# Shaping a helical minibinder for a DUF2267 protein

How can a binder cover a surface where oily side chains lie right beside charged ones? This site on a DUF2267 domain-containing protein from Streptomyces mixes alanine, leucine and isoleucine with acidic and basic residues, across helices and adjoining loops. Burying hydrocarbon is generally favorable, but stripping water from a charge is costly.

Target sequence: MISHRHLVEEVASRARLGDEEAADAAVHLVLAALSSRLDPSHREHLRQAVPPHERGALDIGALRHGDAAGRGGEAPHGSADPLDELLADVARPVDATPEQALFLARTVVSRITAADTGLEADLRGALPDEFGPLFTESGPRSGRPDR

The starting minibinder meets the site with its helices 3 and 4: SLRAVLEEIRKIRELIKGFKGDPEVAAERTRKSIAIKMWTEVINMTKDLIKGASGDELEMLLDELAGSLKMFRKALEKIFERVEREDRERLGLN

A model of the two together, with the target as the first chain:
């Protein structure tokens, strides 16, 4: 399990957020969005892999899932792509592009899964296939500077 | 808890009241801050859920809200400290 300090420092550094308060908030937003799309068993696995400080975000996500389901039975995929919905939730507060939001979400997921053997495979199996890009570490940076 | 939420709000009010820099500069920096924008979103999500919550859910949400307000306050403190320092530099020596 990664510590709270290390998670926030790594996200701030790798996502180039410039301050740890923004990184901590980004971690909360991403985790809440993931939690809202997980069943209780997989949410519990994720909960065991995150520091206590971040566990409130999972509880927020779980309540948002139940609230959305109660309001109209609308699936999280009410739009055509549930990953796009997650990325919009992360991007909207800071007027970021979907690509920037994806990189941020990847960074959060990769730091958590790197410290917990088997968590990545469990999350991949628990989420729709559209979430595959969250688990691709060699994203835009590896493909841009070298052609 | 509600008490923790009210305490963080009080601290934010005292922070604003004690600010010695240019309020227009601080307001602009606050509006542009990524940390402030993101913590505001977390706070708003939590507040929306509180409207329909009771019992243990409400208590958990209030604790999360208090934590988010604390992080918001820390981000605001950093902005205010920087603006105050810049104002001192402009007024004092250049």
């Amino acid at each position: 399990m990664i510590s709270h300090r290390h998670l926030v420092e790594e996200v701030a550094s790798r996502a180039r957020l410039g301050d740890e308060e923004a990184a901590d908030a980004a971690v909360h937003l991403v985790l809440a969005a993931l939690s809202s799309r997980l069943d209780p068993s997989h949410r519990e696995h994720l909960r065991q892999a995150v520091p206590p400080h971040e566990r409130g975000a999972l509880d927020i996500g779980a309540l948002r899932h139940g609230d959305a389901a109660g309001r109209g039975g609308e699936a999280p995929h009410g739009s055509a792509d549930p990953l796009d919905e997650l990325l919009a939730d992360v991007a909207r507060p800071v007027d970021a592009t979907p690509e920037q939001a994806l990189f941020l979400a990847r960074t959060v997921v990769s730091r958590i899964t790197a410290a917990d053997t088997g968590l990545e495979a469990d999350l991949r199996g628990a989420l729709p296939d559209e979430f595959g890009p969250l688990f691709t570490e060699s994203g835009p940076r590896s493909g841009r500077p070298d052609r | 808890s509600l008490r923790a939420v009210l305490e963080e709000i009080r601290k934010i009010r005292e922070l604003i009241k004690g600010f010695k820099g240019d309020p227009e500069v601080a307001a602009e920096r606050t509006r542009k801050s990524i940390a402030i924008k993101m913590w505001t979103e977390v706070i708003n999500m939590t507040k929306d859920l509180i409207k329909g919550a009771s019992g243990d859910e409400l208590e958990m949400l209030l604790d999360e809200l208090a934590g988010s307000l604390k992080m918001f306050r820390k981000a605001l403190e950093k902005i205010f400290e920087r603006v105050e320092r810049e104002d001192r530099e402009r007024l004092g020596l250049n």

All structures and binding outcomes here come from computation, and only experiments could confirm them. Each round edits the template, meaning the best design so far, and is judged against it.

## Round 1: M60A

Binder M60, on helix 4, rests against target D59 and L63. What happens when it is cut back to alanine?

Result: Predicted binding is reduced. A60 makes no lasting contact with the target, and binder M71 loses target E21. A methyl group is probably too short to cover the surface that methionine reaches.

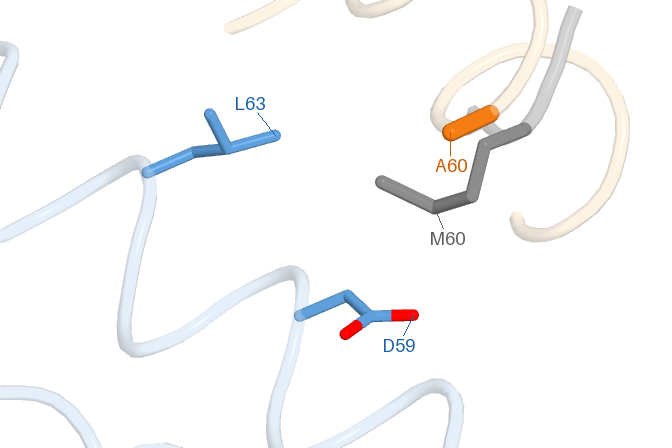
M60A beside target D59 and L63, with the old side chain in gray, the new one in orange and target residues in blue. Here and below, any dashes link polar atoms that lie close in one sampled model; the text follows the consensus of the predictions, so the two can differ.

## Round 2: W39Y

On helix 3, binder W39 hydrogen-bonds to the backbone of target E21 and lies against E21, D24, A25 and H28. How does tyrosine compare?

Result: The variant is a much poorer predicted binder. Y39 touches target D24 and A25, hydrogen-bonding to D24 and the A25 backbone, but gives up E21 and H28. Binder M71 trades target E21 for H53, and binder M45 gains target I60. The new bonds apparently cannot replace tryptophan's broad ring and its own backbone bond.

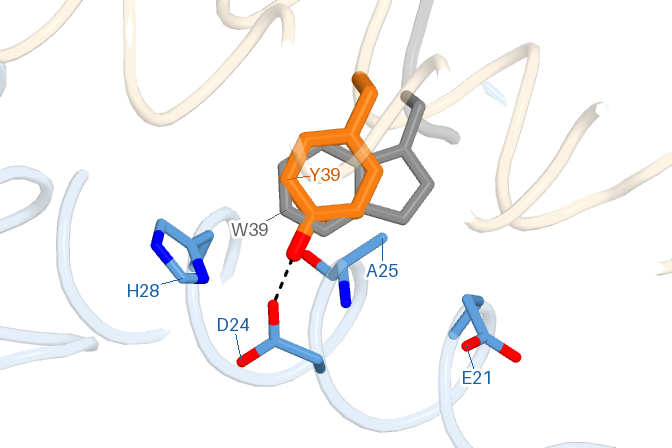
W39Y with target E21, D24, A25 and H28.

## Round 3: A35K and E57Y

Binder A35 on helix 3 sits against target E21 and A22, while binder E57 on helix 4 touches target L63. What follows from lysine at 35 and tyrosine at 57?

Result: Predicted binding is greatly reduced, and the binder cannot be placed reliably on the target. Lysine might crowd a tight spot despite the nearby acid, but the two edits cannot be judged separately.

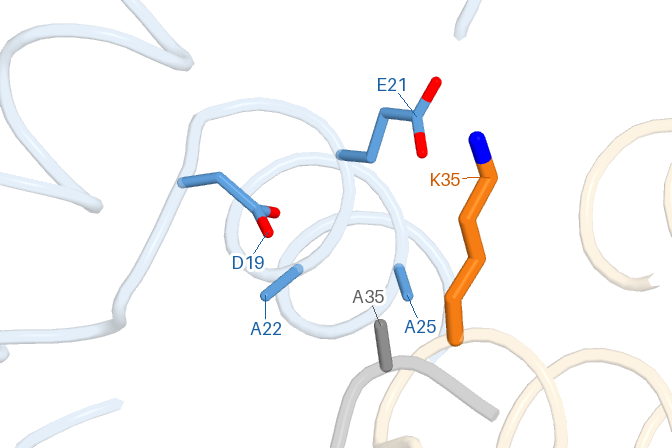
A35K with target D19, E21, A22 and A25.

## Round 4: V42N and L49F

Along helix 3, binder V42 meets target L29, and binder L49 meets target I60, L63 and R64. What do a polar amide at 42 and an aromatic ring at 49 do?

Result: This is a far poorer predicted binder, with no well-defined bound arrangement. Asparagine may suit a leucine neighbor badly, or phenylalanine may be too bulky; neither is tested alone.

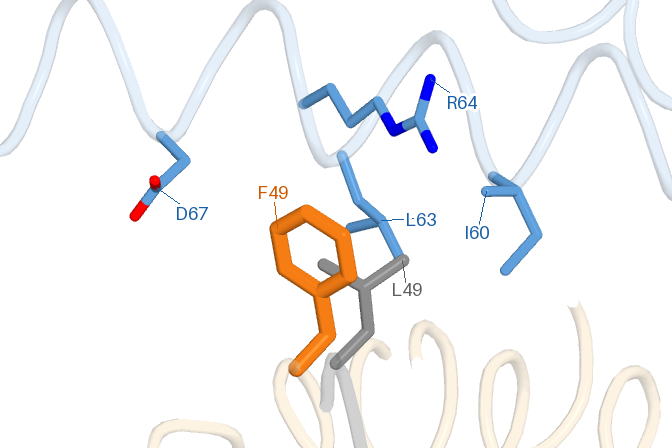
L49F with target I60, L63, R64 and D67.

## Round 5: K78Q

Binder K78 on helix 4 lies along target E21 and forms a salt bridge with it. How does neutral glutamine fare?

Result: Predicted binding is sharply reduced. Q78 hydrogen-bonds to E21, but binder K37, M71 and A75 lose target V94, D24 and E21, respectively. A neutral hydrogen bond seems a poor substitute for charge pairing at this acidic patch.

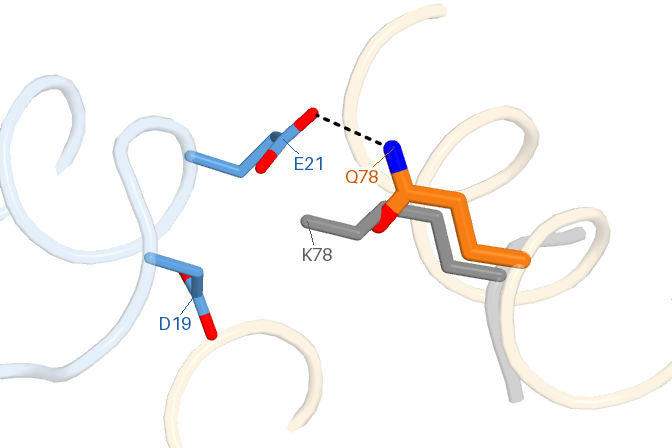
K78Q with target D19 and E21.

## Round 6: M38L and E57T

Binder M38 on helix 3 nestles among target A25, A26, L29 and V94, and binder E57 touches target L63. What comes of leucine at 38 and threonine at 57?

Result: Predicted binding is improved, and both edits enter the template. L38 keeps methionine's partners and adds target A22 and P93, while T57 still touches L63. Branched leucine may fill this nonpolar hollow more snugly, although the edit at 57 could also contribute.

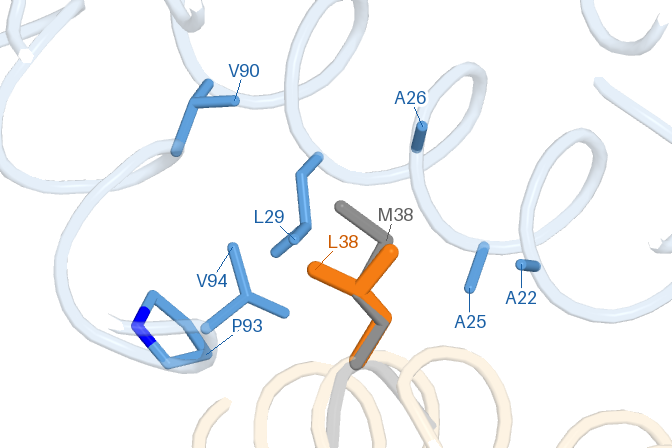
M38L with target A22, A25, A26, L29, P93 and V94.

## Round 7: K37F and M45I

On helix 3, binder K37 leans on target loop residues P93 and V94, and binder M45 on target R64. What is the effect of phenylalanine at 37 with isoleucine at 45?

Result: The pair makes a much poorer predicted binder, whose position on the target is uncertain. Both edits replace flexible chains with stiffer shapes, but there are no dependable contacts to explain the loss.

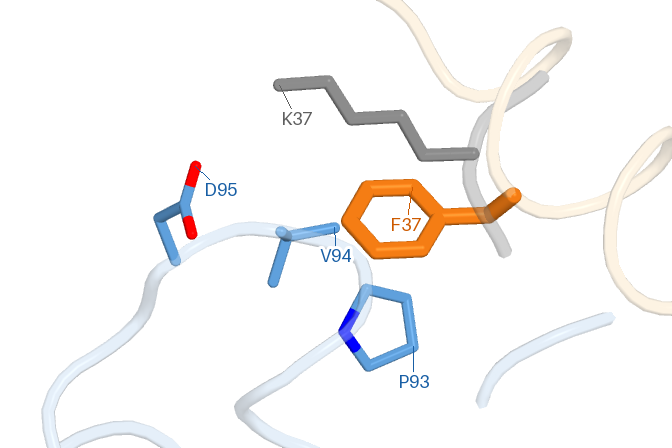
K37F, overlaid on the earlier design's pose, with target P93, V94 and D95.

## Round 8: M45F

Binder M45 contacts target R64. What if it alone changes, this time to phenylalanine?

Result: Predicted binding is greatly reduced. F45 retains R64 and reaches target L29, while binder E41 loses its contact with L29. The rigid ring may disturb neighboring side chains that pliable methionine accommodates.

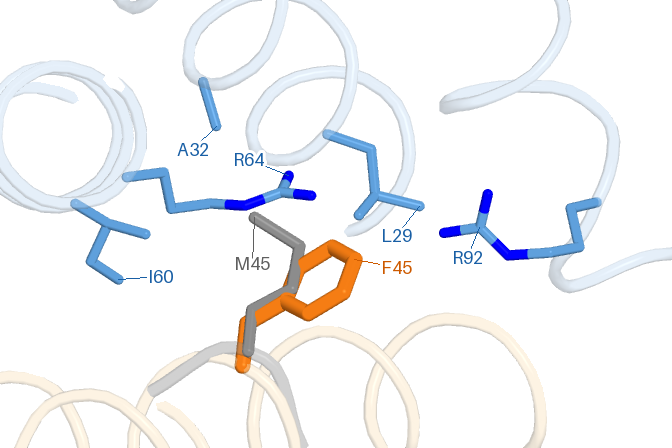
M45F with target L29, A32, I60, R64 and R92.

## Round 9: K78Y

Binder K78 pairs its positive charge with target E21. How does an aromatic tyrosine do in its place?

Result: The design is a far poorer predicted binder. Y78 finds no stable partner on the target, and binder A75 loses E21. As with glutamine, the missing salt bridge is the likely cause.

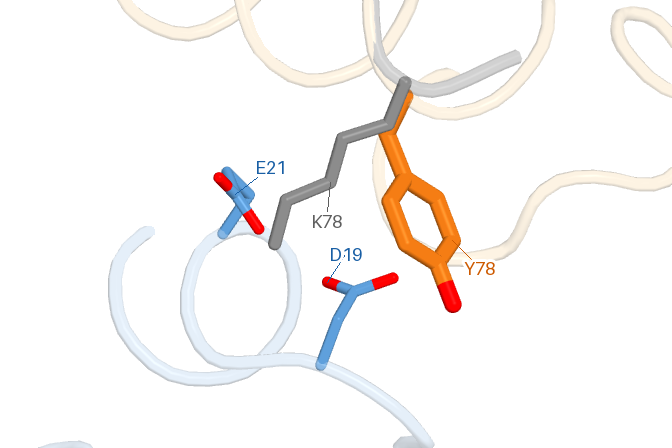
K78Y with target D19 and E21.

## Round 10: K37F and L49M

Binder K37 touches target P93 and V94, while binder L49 spans target I60, L63 and R64. What happens with phenylalanine at 37 and methionine at 49?

Result: Predicted binding is strongly reduced. F37 keeps only P93, and M49 loses I60, which binder M45 picks up. The salt bridge from binder E41 to target R92 also disappears. These losses plausibly add up, though neither edit can be singled out.

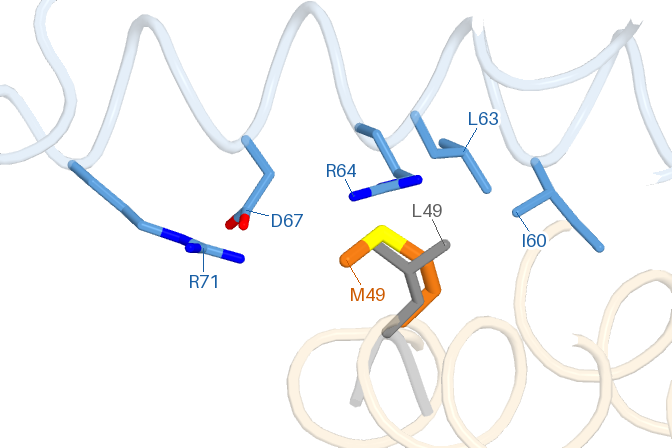
L49M with target I60, L63, R64, D67 and R71.

## Round 11: E41A and A66L

Binder E41 on helix 3 forms a salt bridge with target R92 and touches L29 and P93. Binder A66 on helix 4 has no regular target partner. What do alanine at 41 and leucine at 66 change?

Result: This variant is a poorer predicted binder. A41 keeps L29 and P93 but loses the bridge, and L66 stays out of the interface. Elsewhere, binder M45 and K74 gain contact while I34 and L38 lose some. The lost charge pair is a likely reason, but an indirect effect of L66 remains possible.

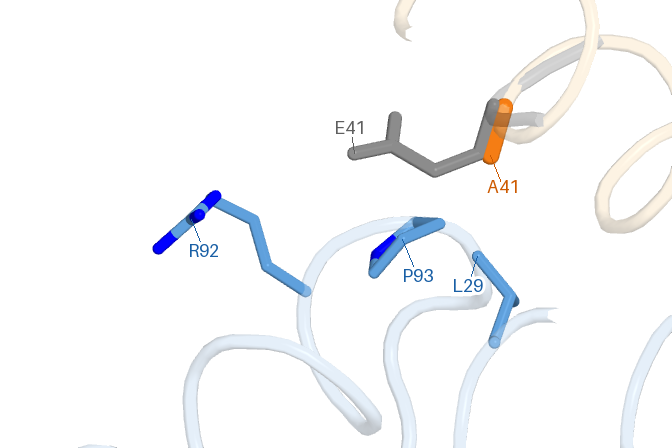
E41A with target L29, R92 and P93.

## Round 12: I34L and A35Y

In the current template, binder I34 on helix 3 touches target A22 and V94, and binder A35 touches target E21 and A22. How do leucine at 34 and tyrosine at 35 fare?

Result: Predicted binding is greatly reduced, and no trustworthy complex emerges. Tyrosine may not fit in alanine's space, although the reshaped residue 34 could share the blame.

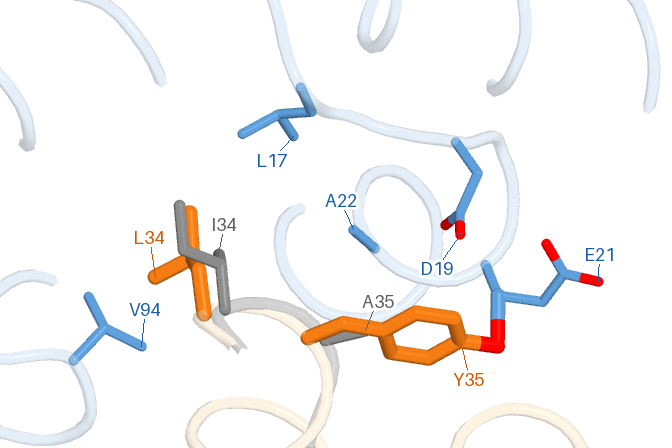
A35Y and I34L with target L17, D19, E21, A22 and V94.

## Round 13: L38F and M60R

Binder L38 is surrounded by target A22, A25, A26, L29, P93 and V94, and binder M60 now rests on target D59. What follows from phenylalanine at 38 and a positively charged arginine at 60?

Result: Together they give a poorer predicted binder. F38 misses A22, and R60 only grazes D59, forming no salt bridge. Binder I34 and T46 lose target A22 and I60, respectively. Either an oversized ring or the loss of methionine's packing could be responsible.

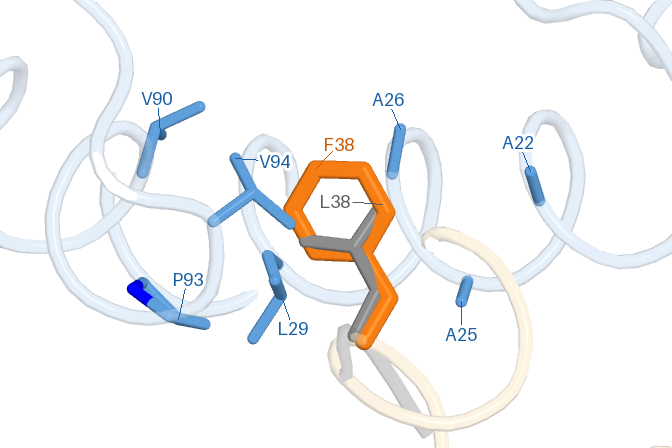
L38F with target A22, A25, A26, L29, P93 and V94.

## Round 14: A35F and W39Y

Binder A35 adjoins target E21 and A22. Binder W39 hydrogen-bonds to the E21 backbone and covers target D24, A25 and H28. What happens with phenylalanine at 35 and tyrosine at 39?

Result: Predicted binding is sharply reduced, leaving the binding geometry unresolved. W39Y was already very costly alone, so this round says little about phenylalanine itself.

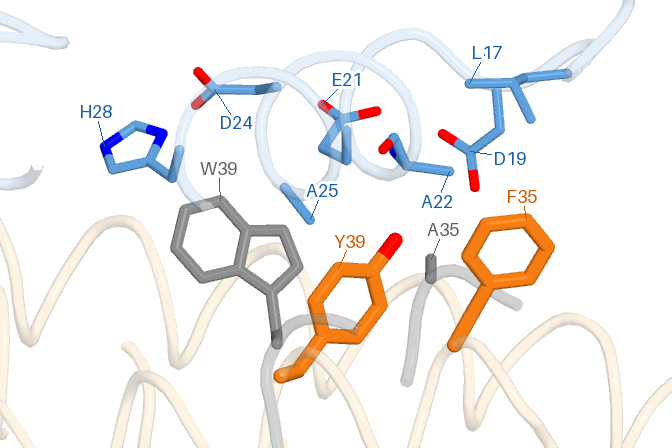
W39Y and A35F with target E21, A22, D24, A25 and H28.

## Round 15: A35I

The methyl group of binder A35 lies against target E21 and A22. What does isoleucine do there as the sole edit?

Result: It yields a much poorer predicted binder. I35 adds target D19, but binder I34, L38 and T46 lose target A22, P93 and I60, respectively. Extra bulk probably wedges helix 3 away, which would also fit the rounds with lysine, tyrosine and phenylalanine here.

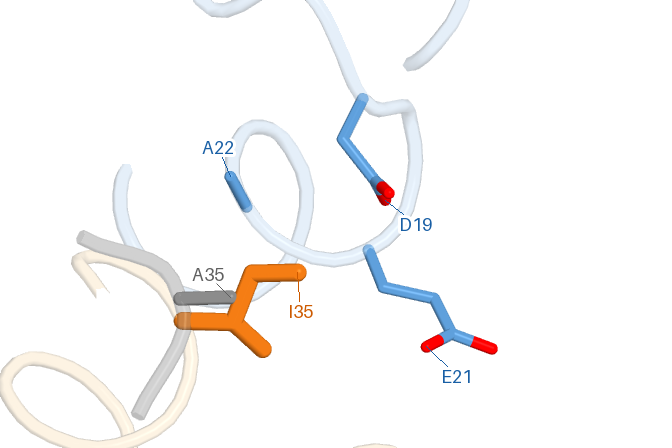
A35I with target D19, E21 and A22.

## Round 16: T46I

Binder T46 on helix 3 lies against target I60. What does isoleucine do there as the sole edit?

Result: The variant is a better predicted binder and becomes the template. I46 touches the same residue, while binder E64 loses I60, so the contacts alone do not explain the gain. Replacing a hydroxyl with hydrocarbon may better suit this oily neighbor.

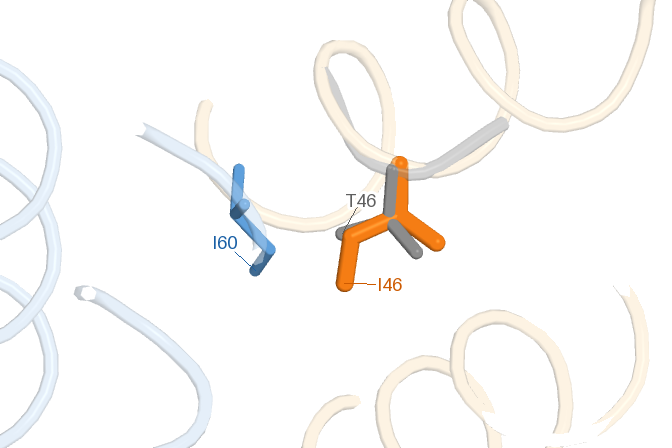
T46I with target I60.

## Round 17: K78M

Binder K78 both lies against target E21 and pairs with its charge. How does methionine, also long but uncharged, compare?

Result: Predicted binding is reduced. M78 merely brushes target D19 and E21, and binder M71 loses target D24. Taken with glutamine and tyrosine, this suggests that the position depends on its positive charge.

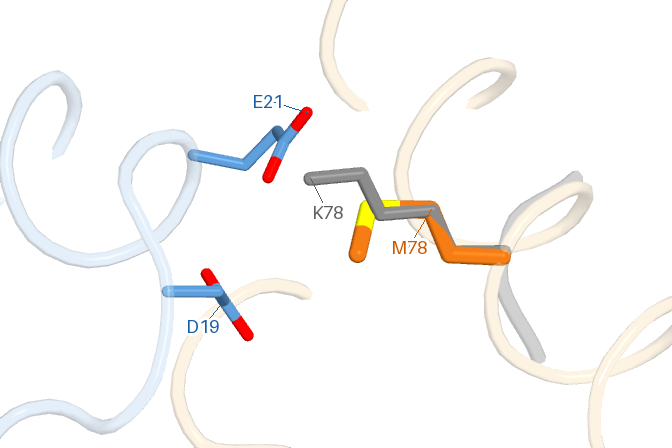
K78M with target D19 and E21.

## Round 18: V42Y

Binder V42 touches only target L29. What happens when it becomes the much larger tyrosine?

Result: Predicted binding is improved, and the edit joins the template. Y42 contacts target H28, L29, A57 and I60 and hydrogen-bonds to the A57 backbone. Binder M45 gains target L29, and binder E64 regains target I60. The ring appears to fill space that valine leaves open, with its hydroxyl finding a polar partner.

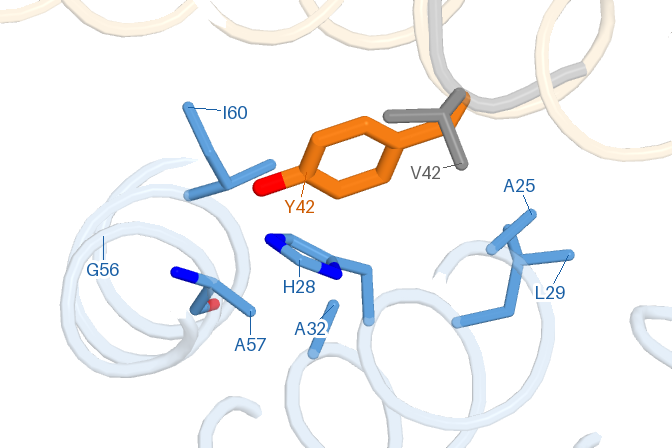
V42Y with target H28, L29, A57 and I60.

## The resulting design

The best design overall carries M38L, V42Y, T46I and E57T. It is a far better predicted binder than the starting design, and its interface is modelled with confidence.

Final sequence: SLRAVLEEIRKIRELIKGFKGDPEVAAERTRKSIAIKLWTEYINMIKDLIKGASGDTLEMLLDELAGSLKMFRKALEKIFERVEREDRERLGLN

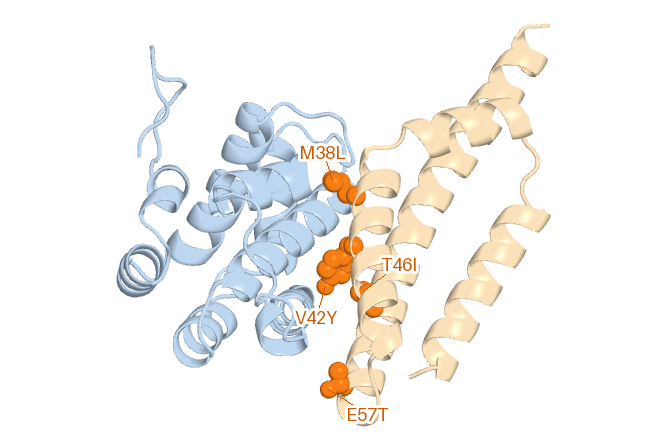
The whole final complex, with the target in pale blue, the binder in pale orange and side chains that differ from the start as orange spheres.

## What this target wants from a binder

The predictions favor a largely nonpolar face on binder helix 3, with each side chain sized to its place. Position 35 prefers small alanine against target E21 and A22. Leucine at 38, adopted together with T57, suits the hollow around target A25, L29 and V94. Tryptophan at 39 and tyrosine at 42 each combine broad contact with a hydrogen bond to the target backbone. Isoleucine at 46 matches target I60, while binder L49 and M60 cover the nearby surface around target L63.

They also favor complementary charges flanking that face. The clearest case is binder K78 with target E21. Binder E41 with target R92 looks useful too, though that evidence comes from paired edits.

The predictions argue against bulk at 35, tyrosine at 39, phenylalanine at 45, alanine at 60 and neutral residues at 78. Replacing binder K37 or L49, or putting phenylalanine at 38, fares poorly in combination and deserves caution. Larger side chains are favored where they appear to have room and leave their neighbors' main interactions intact.